The target is an RNA-binding S4 domain-containing protein from Bacillota, possibly a single domain of it.

Target sequence: MEKITISTPYIKLDQLLKWSGIVTDGSDAKILIQEGFVLVDDVQELRRGRKCYPDMVVTVKTPQDLKQLIVAKE

Starting nanobody, numbered sequentially along the chain: QVQLQESGGGLVQAGGSLRLSCAVSGSISSFNWLDWYRQAPGKQRELVASLSSLGSARYADSVKGRFTITRDNAKNTVYLQMNSLKPEDTAVYYCHAVNSRYGLDNGFDVYWGQGTQVTVSS

Every structure and every statement about binding here comes from computation, and none from measurement.

The first mutant, S56N/L104I/N106D, leaves the modelled interaction about as strong as in the starting design, which remains the reference. In CDR2, Asn56 keeps serine's contact with target Glu35 and adds a hydrogen bond to its backbone. In CDR3, Asp106 trades target Val57 for Met1 and brings a negative charge close to target Asp42, while position 104 has no steady partner before or after. The new bond and the repulsion may cancel.

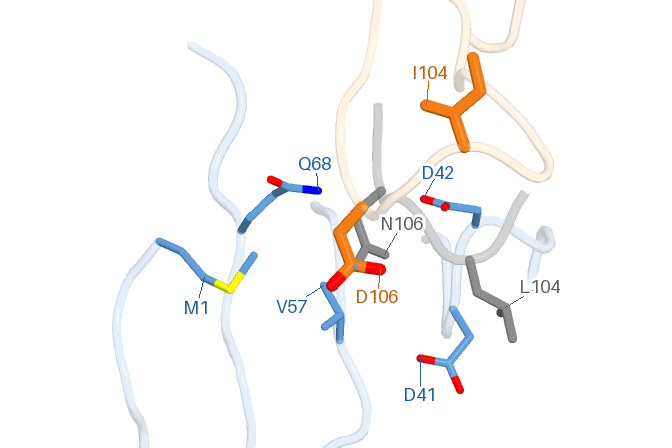
N106D and L104I are shown near target Met1, Asp42, Val57 and Gln68, with old side chains in gray, new ones in orange and target residues in blue. Dashes in these pictures mark polar contacts in a single prediction; the text goes by what most predictions agree on, which may be fewer bonds.

L54Y/L104H/D105Y is expected to hurt binding and is dropped. Tyr54 in CDR2 reaches target Gln44 as well as Leu46, which leucine already touched. Neither CDR3 replacement finds a lasting contact, yet further along that loop Asn106 loses its backbone hydrogen bond to target Gln68 and Phe108 leaves target Leu39. A shifted CDR3 may cost more than the tyrosine adds.

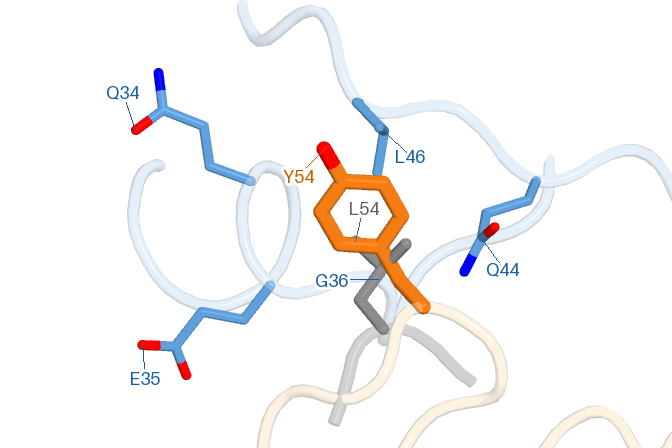
L54Y is shown with target Glu35, Gln44 and Leu46.

With S52T/Y102W, the modelled interaction gets weaker, and the nanobody can no longer be placed reliably on the target. In the reference, Ser52 of CDR2 donates a hydrogen bond to the backbone of target Glu35 and lies against Gly36 and Phe37. Threonine's extra methyl group may not fit so close to the main chain. Tyr102 of CDR3 only grazed target Asp42, but a contribution from the tryptophan cannot be excluded.

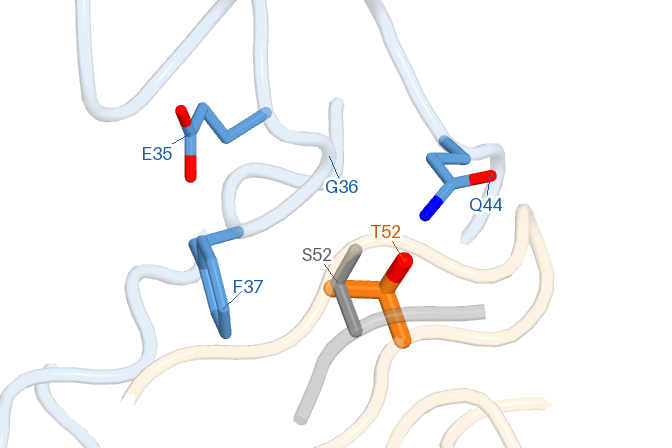
S52T is shown with target Glu35, Gly36 and Phe37.

S50N/S56T/L104F is expected to reduce affinity, so the starting design stays. Binder Ser50 sat at the edge of target Phe37 and Lys61, Ser56 rested on Glu35, and Leu104 had no steady partner. Larger CDR2 side chains might crowd this surface, but the mutant has no dependable bound structure in which to check.

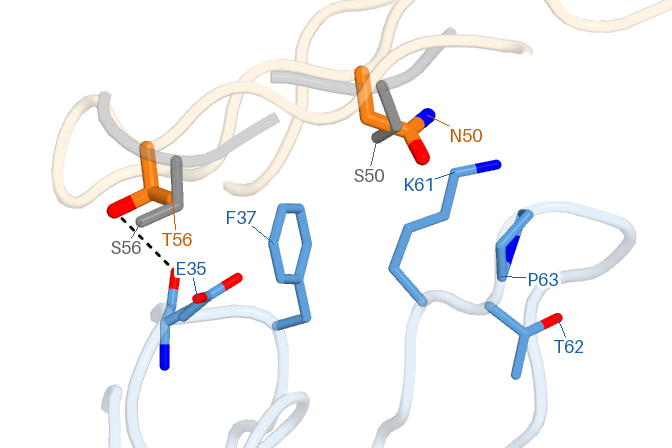
S56T and S50N are shown near target Glu35, Phe37 and Lys61.

S56Y/R58M/G107R is expected to enhance affinity and becomes the reference. Tyr56 extends from target Glu35 onto Phe37. Position 58 gives up target Leu32, keeps Phe37 and gains Lys61, Thr62 and Pro63. Neutral, flexible methionine plausibly suits a ring and a nearby lysine better than positively charged arginine does, and binder Leu47 and Ser50 now also meet Lys61. In CDR3, Arg107 takes over target Val57 from Asn106. The gain comes despite the loss of Asn106's bond to target Gln68 and Phe108's contact with target Leu39.

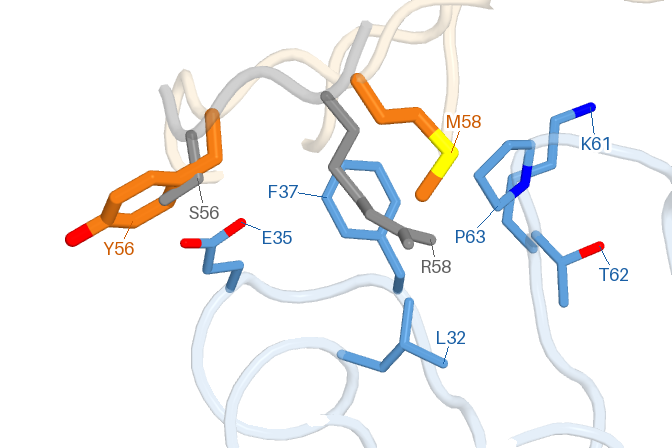
R58M and S56Y are shown with target Glu35, Phe37, Lys61, Thr62 and Pro63.

For S52Y/L54Y, the modelled interaction gets much weaker and no convincing complex emerges. Tyr54 was compatible with a bound structure earlier, so suspicion falls on position 52. An aromatic ring there probably cannot fit where serine nestles against target Gly36 and bonds to the Glu35 backbone.

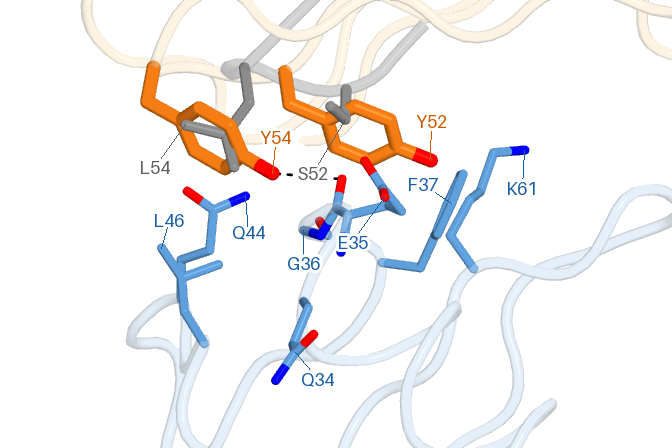
S52Y and L54Y are shown near target Glu35, Gly36, Phe37 and Leu46.

W33T/D35N/S53T is expected to hurt greatly, leaving the binding geometry uncertain. In the reference, Trp33 of CDR1 hydrogen-bonds to the backbone of target Gly36 and covers Phe37, Leu39, Thr59, Lys61 and Leu66, an area far beyond threonine's reach. Binder Asp35 forms a salt bridge with target Lys61, which neutral asparagine cannot do, and Ser53 bonds to target Gln44. The two CDR1 replacements are the likely causes, though neither is tested alone.

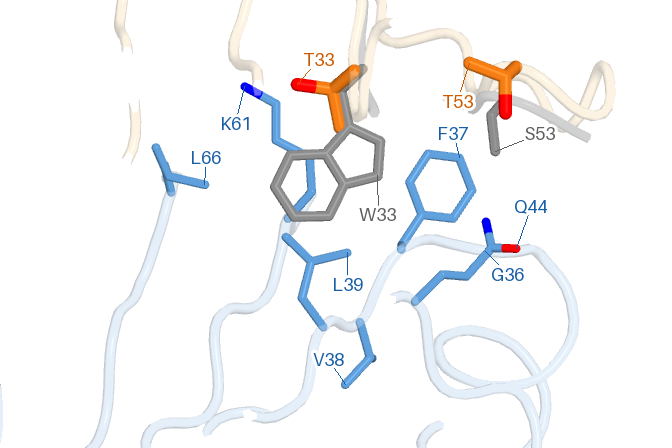
W33T and S53T, laid onto the reference pose, are shown with target Phe37, Leu39, Gln44 and Lys61.

D35Y/Y56L/V98W is also expected to reduce affinity sharply, with no trustworthy placement. The salt bridge to target Lys61 is again removed, this time in favor of a bulky ring. Leu56 replaces the tyrosine that lay on target Glu35 and Phe37, and Trp98 greatly enlarges a CDR3 residue that had no steady contact. Lost charge pairing and crowding could both contribute.

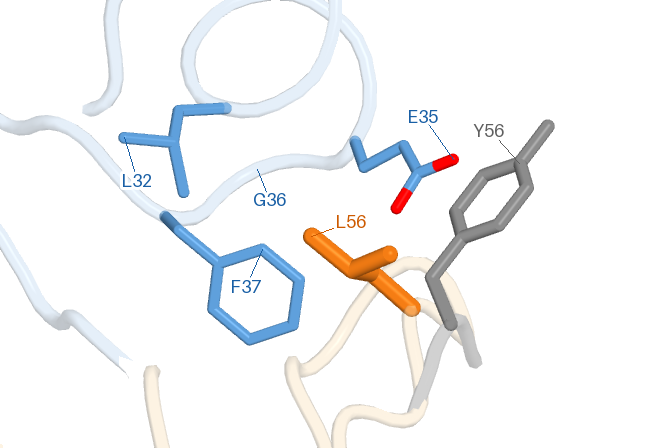
Y56L, laid onto the reference pose, is shown near target Glu35 and Phe37.

The modelled interaction gets stronger with L54I/Y56G/D105R, and all three replacements are carried forward. Ile54 keeps target Leu46 and adds Glu35 and Gly36, perhaps because it branches closer to the backbone than leucine. Gly56 only brushes target Glu35 and Phe37, so the tyrosine ring is dispensable here. Arg105 hydrogen-bonds to the backbone of target Asp55, where aspartate had no partner, and its positive charge should suit a region that also holds Asp41 and Asp42. Binder Asn106 gains a backbone bond to Asp42 and regains Val57, and Phe108 returns to Leu39, although a few contacts elsewhere lapse.

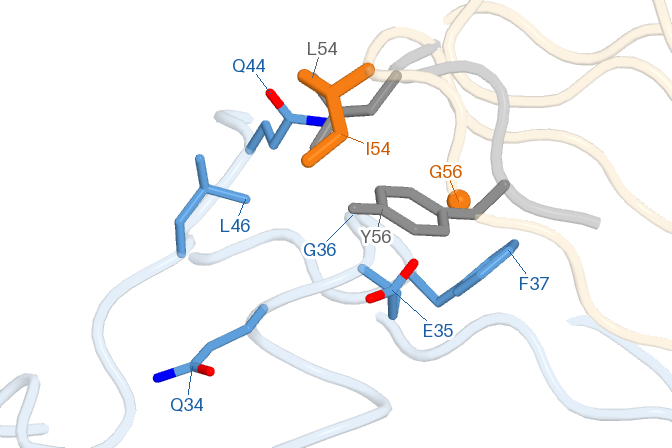
L54I and Y56G are shown with target Glu35, Gly36, Phe37 and Leu46.

S53T/G56N/V98L is expected to hurt binding considerably and is set aside. Thr53 preserves the hydrogen bond to target Gln44, and Asn56 adds one to the Glu35 backbone. Against this, Leu98 has less contact with target Leu66 than valine had, and binder Ile54 slips off target Gly36. These modest changes do not explain so large a drop, but they show that an added hydrogen bond guarantees nothing.

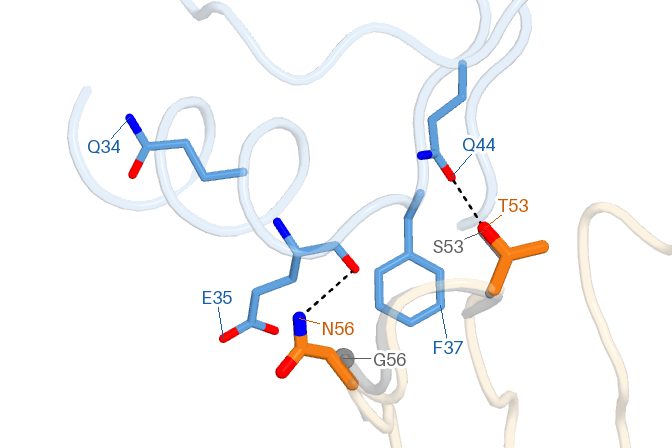
G56N and S53T are shown with target Glu35, Phe37 and Gln44.

With S52E/A57L, the modelled interaction becomes far weaker and no binding mode is well supported. Glutamate cannot donate serine's hydrogen bond to the target Glu35 backbone, and it brings both bulk and a like charge toward that residue. Leu57 enlarges an alanine that only skimmed target Glu35 and Phe37, which may add to the crowding.

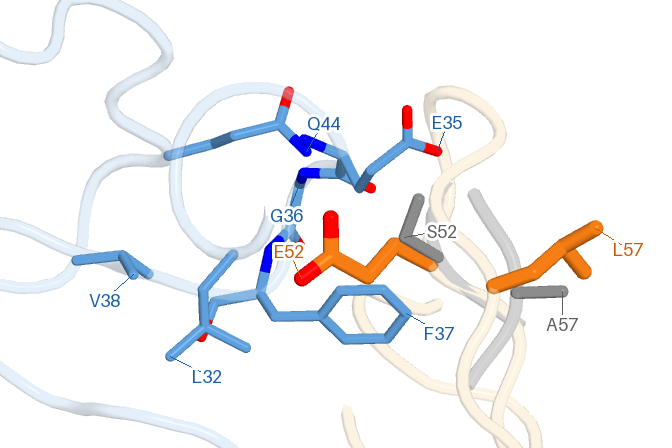
S52E and A57L, laid onto the reference pose, are shown near target Glu35, Gly36 and Phe37.

I54L/N106K/F108H is expected to reduce affinity, and the reference stands. Leu54 retains target Leu46 but not Glu35 or Gly36. Lys106 loses asparagine's contacts with target Met1, Val57 and Asp42, so a positive charge near the aspartates is not sufficient by itself. His108, smaller and more polar than phenylalanine, no longer holds target Leu39 and Thr59.

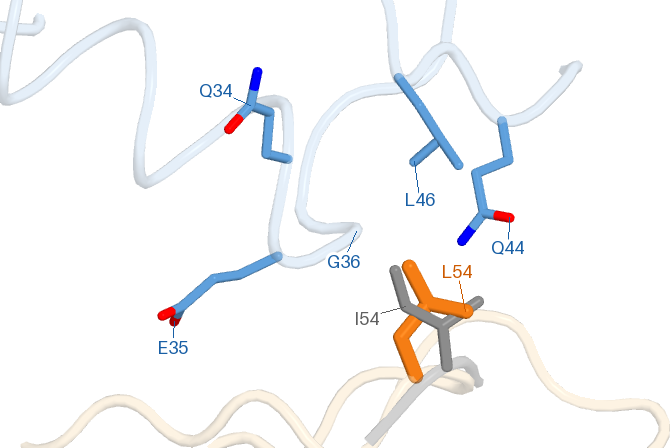
I54L is shown with target Glu35, Gly36 and Leu46.

G56H/L104Y/F108R weakens the modelled interaction and is not kept. His56 settles on target Glu35, while Tyr104 loses leucine's faint contact with Asp42. Arg108 keeps target Thr59, meets Asp42 and hydrogen-bonds to Gln68, but abandons Leu39. Both polar replacements at position 108 thus leave that leucine, suggesting that a hydrophobic ring serves better there.

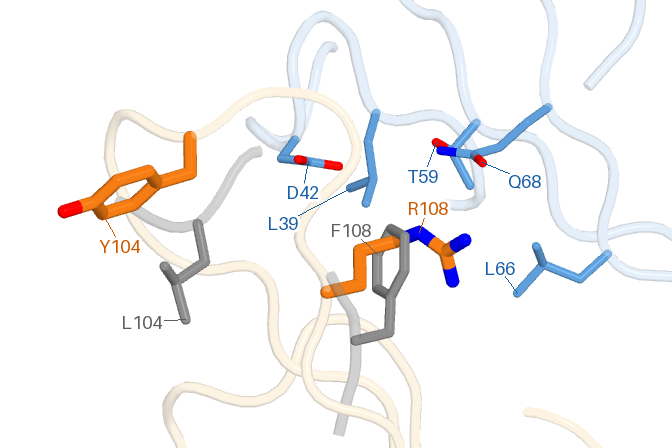
F108R and L104Y are shown near target Leu39, Asp42, Thr59 and Gln68.

N32K/S53R is expected to help, and this mutant becomes the reference. In CDR1, Asn32 scarcely reached target Leu39. Lysine lays its longer aliphatic chain against that leucine and hydrogen-bonds to the backbone of Asp42. Arg53 gives up serine's bond to target Gln44, so Lys32 looks the likelier source of the gain. Elsewhere, binder Ser50 meets Phe37, Phe108 reaches Leu66 and Asn106 recovers its bond to Gln68, while Met58 leaves Lys61. Binder Arg105 exchanges its bond to target Asp55 for a salt bridge with Asp41.

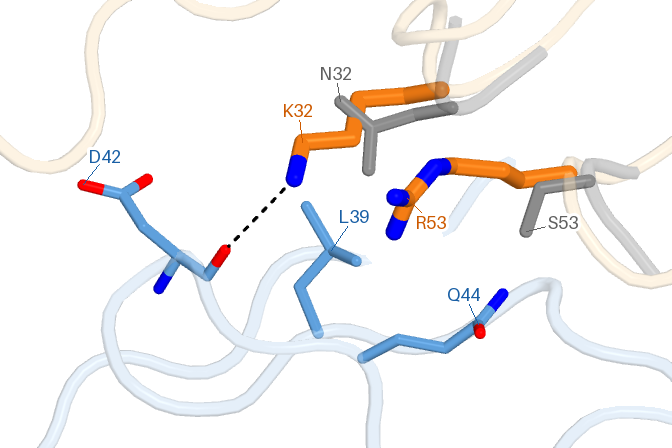
N32K and S53R are shown with target Leu39, Asp42 and Gln44.

V98I/S100N is expected to make little difference, so the reference is unchanged. Both CDR3 replacements add contacts. Ile98 lies against target Lys61 and Leu66, where valine just grazed the latter, and Asn100 hydrogen-bonds to target Asp42, where serine had no steady partner. Why these bring no gain is unclear.

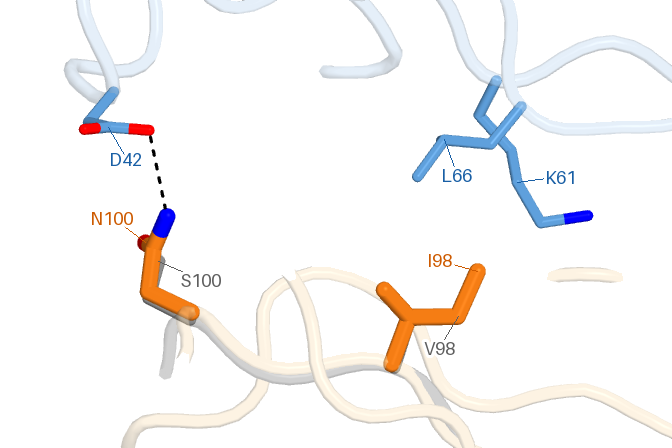
V98I and S100N are shown with target Asp42, Lys61 and Leu66.

K32N/I54L/M58R restores three starting residues, and the modelled interaction gets much weaker. Asn32 loses the bond to target Asp42 and most of the contact with Leu39. Leu54 trades target Glu35 and Gly36 for Gln44. Arg58 keeps target Phe37 and adds Leu32, without rescuing the mutant. The result supports Lys32, Ile54 and Met58 as a group but does not rank them.

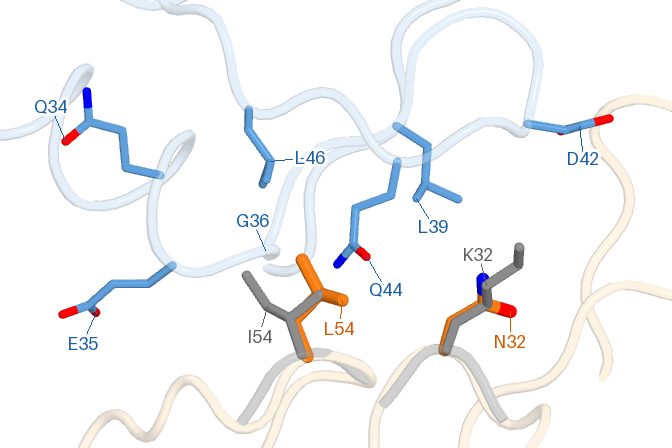
I54L and K32N are shown near target Glu35, Gly36, Leu39, Asp42 and Leu46.

S52T/I54L/R105D is expected to lower affinity greatly, and the complex becomes poorly defined. Asp105 turns the salt bridge with target Asp41 into a potential repulsion, and Leu54 removes the isoleucine that touched Glu35 and Gly36. However, the starting design has a defined bound structure with both residues, which again points toward Thr52.

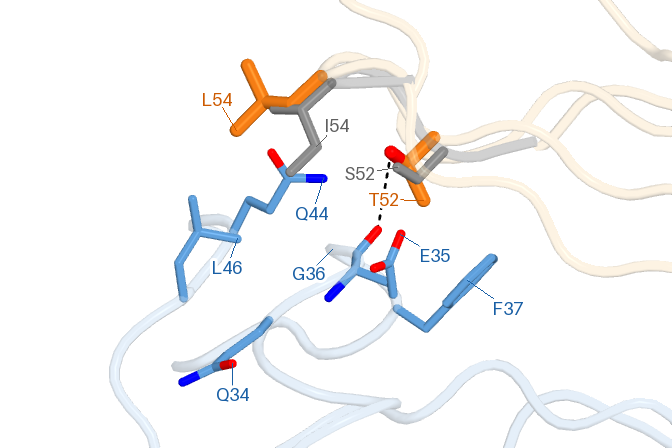
S52T and I54L are shown with target Glu35, Gly36, Phe37 and Leu46.

S50A/L51P/G56F is expected to hurt severely, again without a credible bound structure. All three original CDR2 residues border target Phe37, with Ser50 in the firmest contact. Ala50 removes a hydroxyl and Phe56 adds a ring, though tyrosine was tolerated at 56 earlier. Pro51 is a strong suspect, since proline lacks a backbone NH and could distort the strand leading to Ser52.

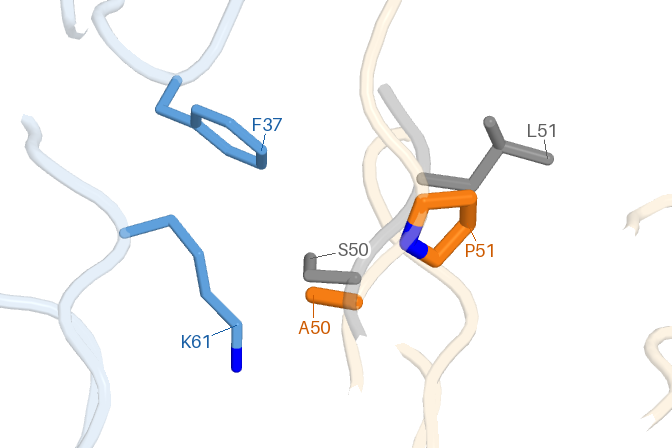
S50A and L51P are shown near target Phe37 and Lys61.

The best design overall is therefore N32K/S53R/L54I/S56G/R58M/D105R/G107R. Its interface is predicted with confidence, and its modelled interaction is much stronger than that of the starting nanobody.

Final sequence: QVQLQESGGGLVQAGGSLRLSCAVSGSISSFKWLDWYRQAPGKQRELVASLSRIGGAMYADSVKGRFTITRDNAKNTVYLQMNSLKPEDTAVYYCHAVNSRYGLRNRFDVYWGQGTQVTVSS

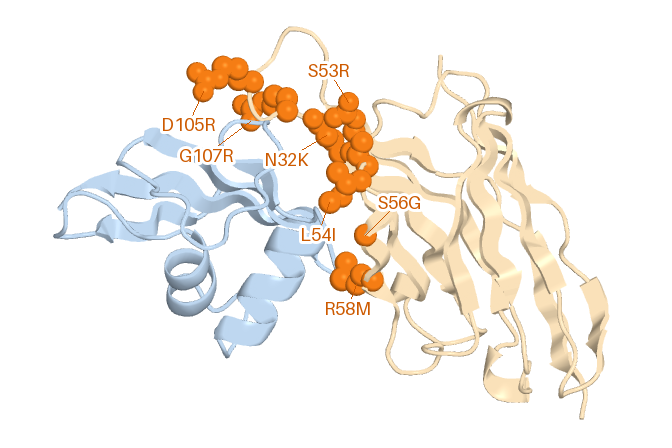
The whole final complex is shown with the target in pale blue, the binder in pale orange and the side chains that differ from the start as orange spheres.

The predictions favor a binder that covers the target's hydrophobic Phe37, Leu39 and Leu66 with large aromatic side chains, here Trp33 and Phe108, with Met58 and a small Ser50 also beside Phe37. Target Lys61 is paired with acidic Asp35 and hydrogen-bonded by framework Tyr37, while binder Leu47 rests on target Pro63. Along target Glu35 and Gly36, the preference is for a small hydrogen-bond donor at binder position 52 and a branched isoleucine at 54, whereas position 56 needs no side chain. At target Asp41 and Asp42, the favored partners are long basic residues at binder positions 32 and 105, with Asn106 bonding to the Asp42 backbone.

The predictions argue against enlarging Ser52, removing Trp33 or Asp35, putting a polar residue at 108 or placing proline at 51. Because every mutant combines replacements, these preferences are inferred from recurring patterns and contacts, with no single replacement isolated.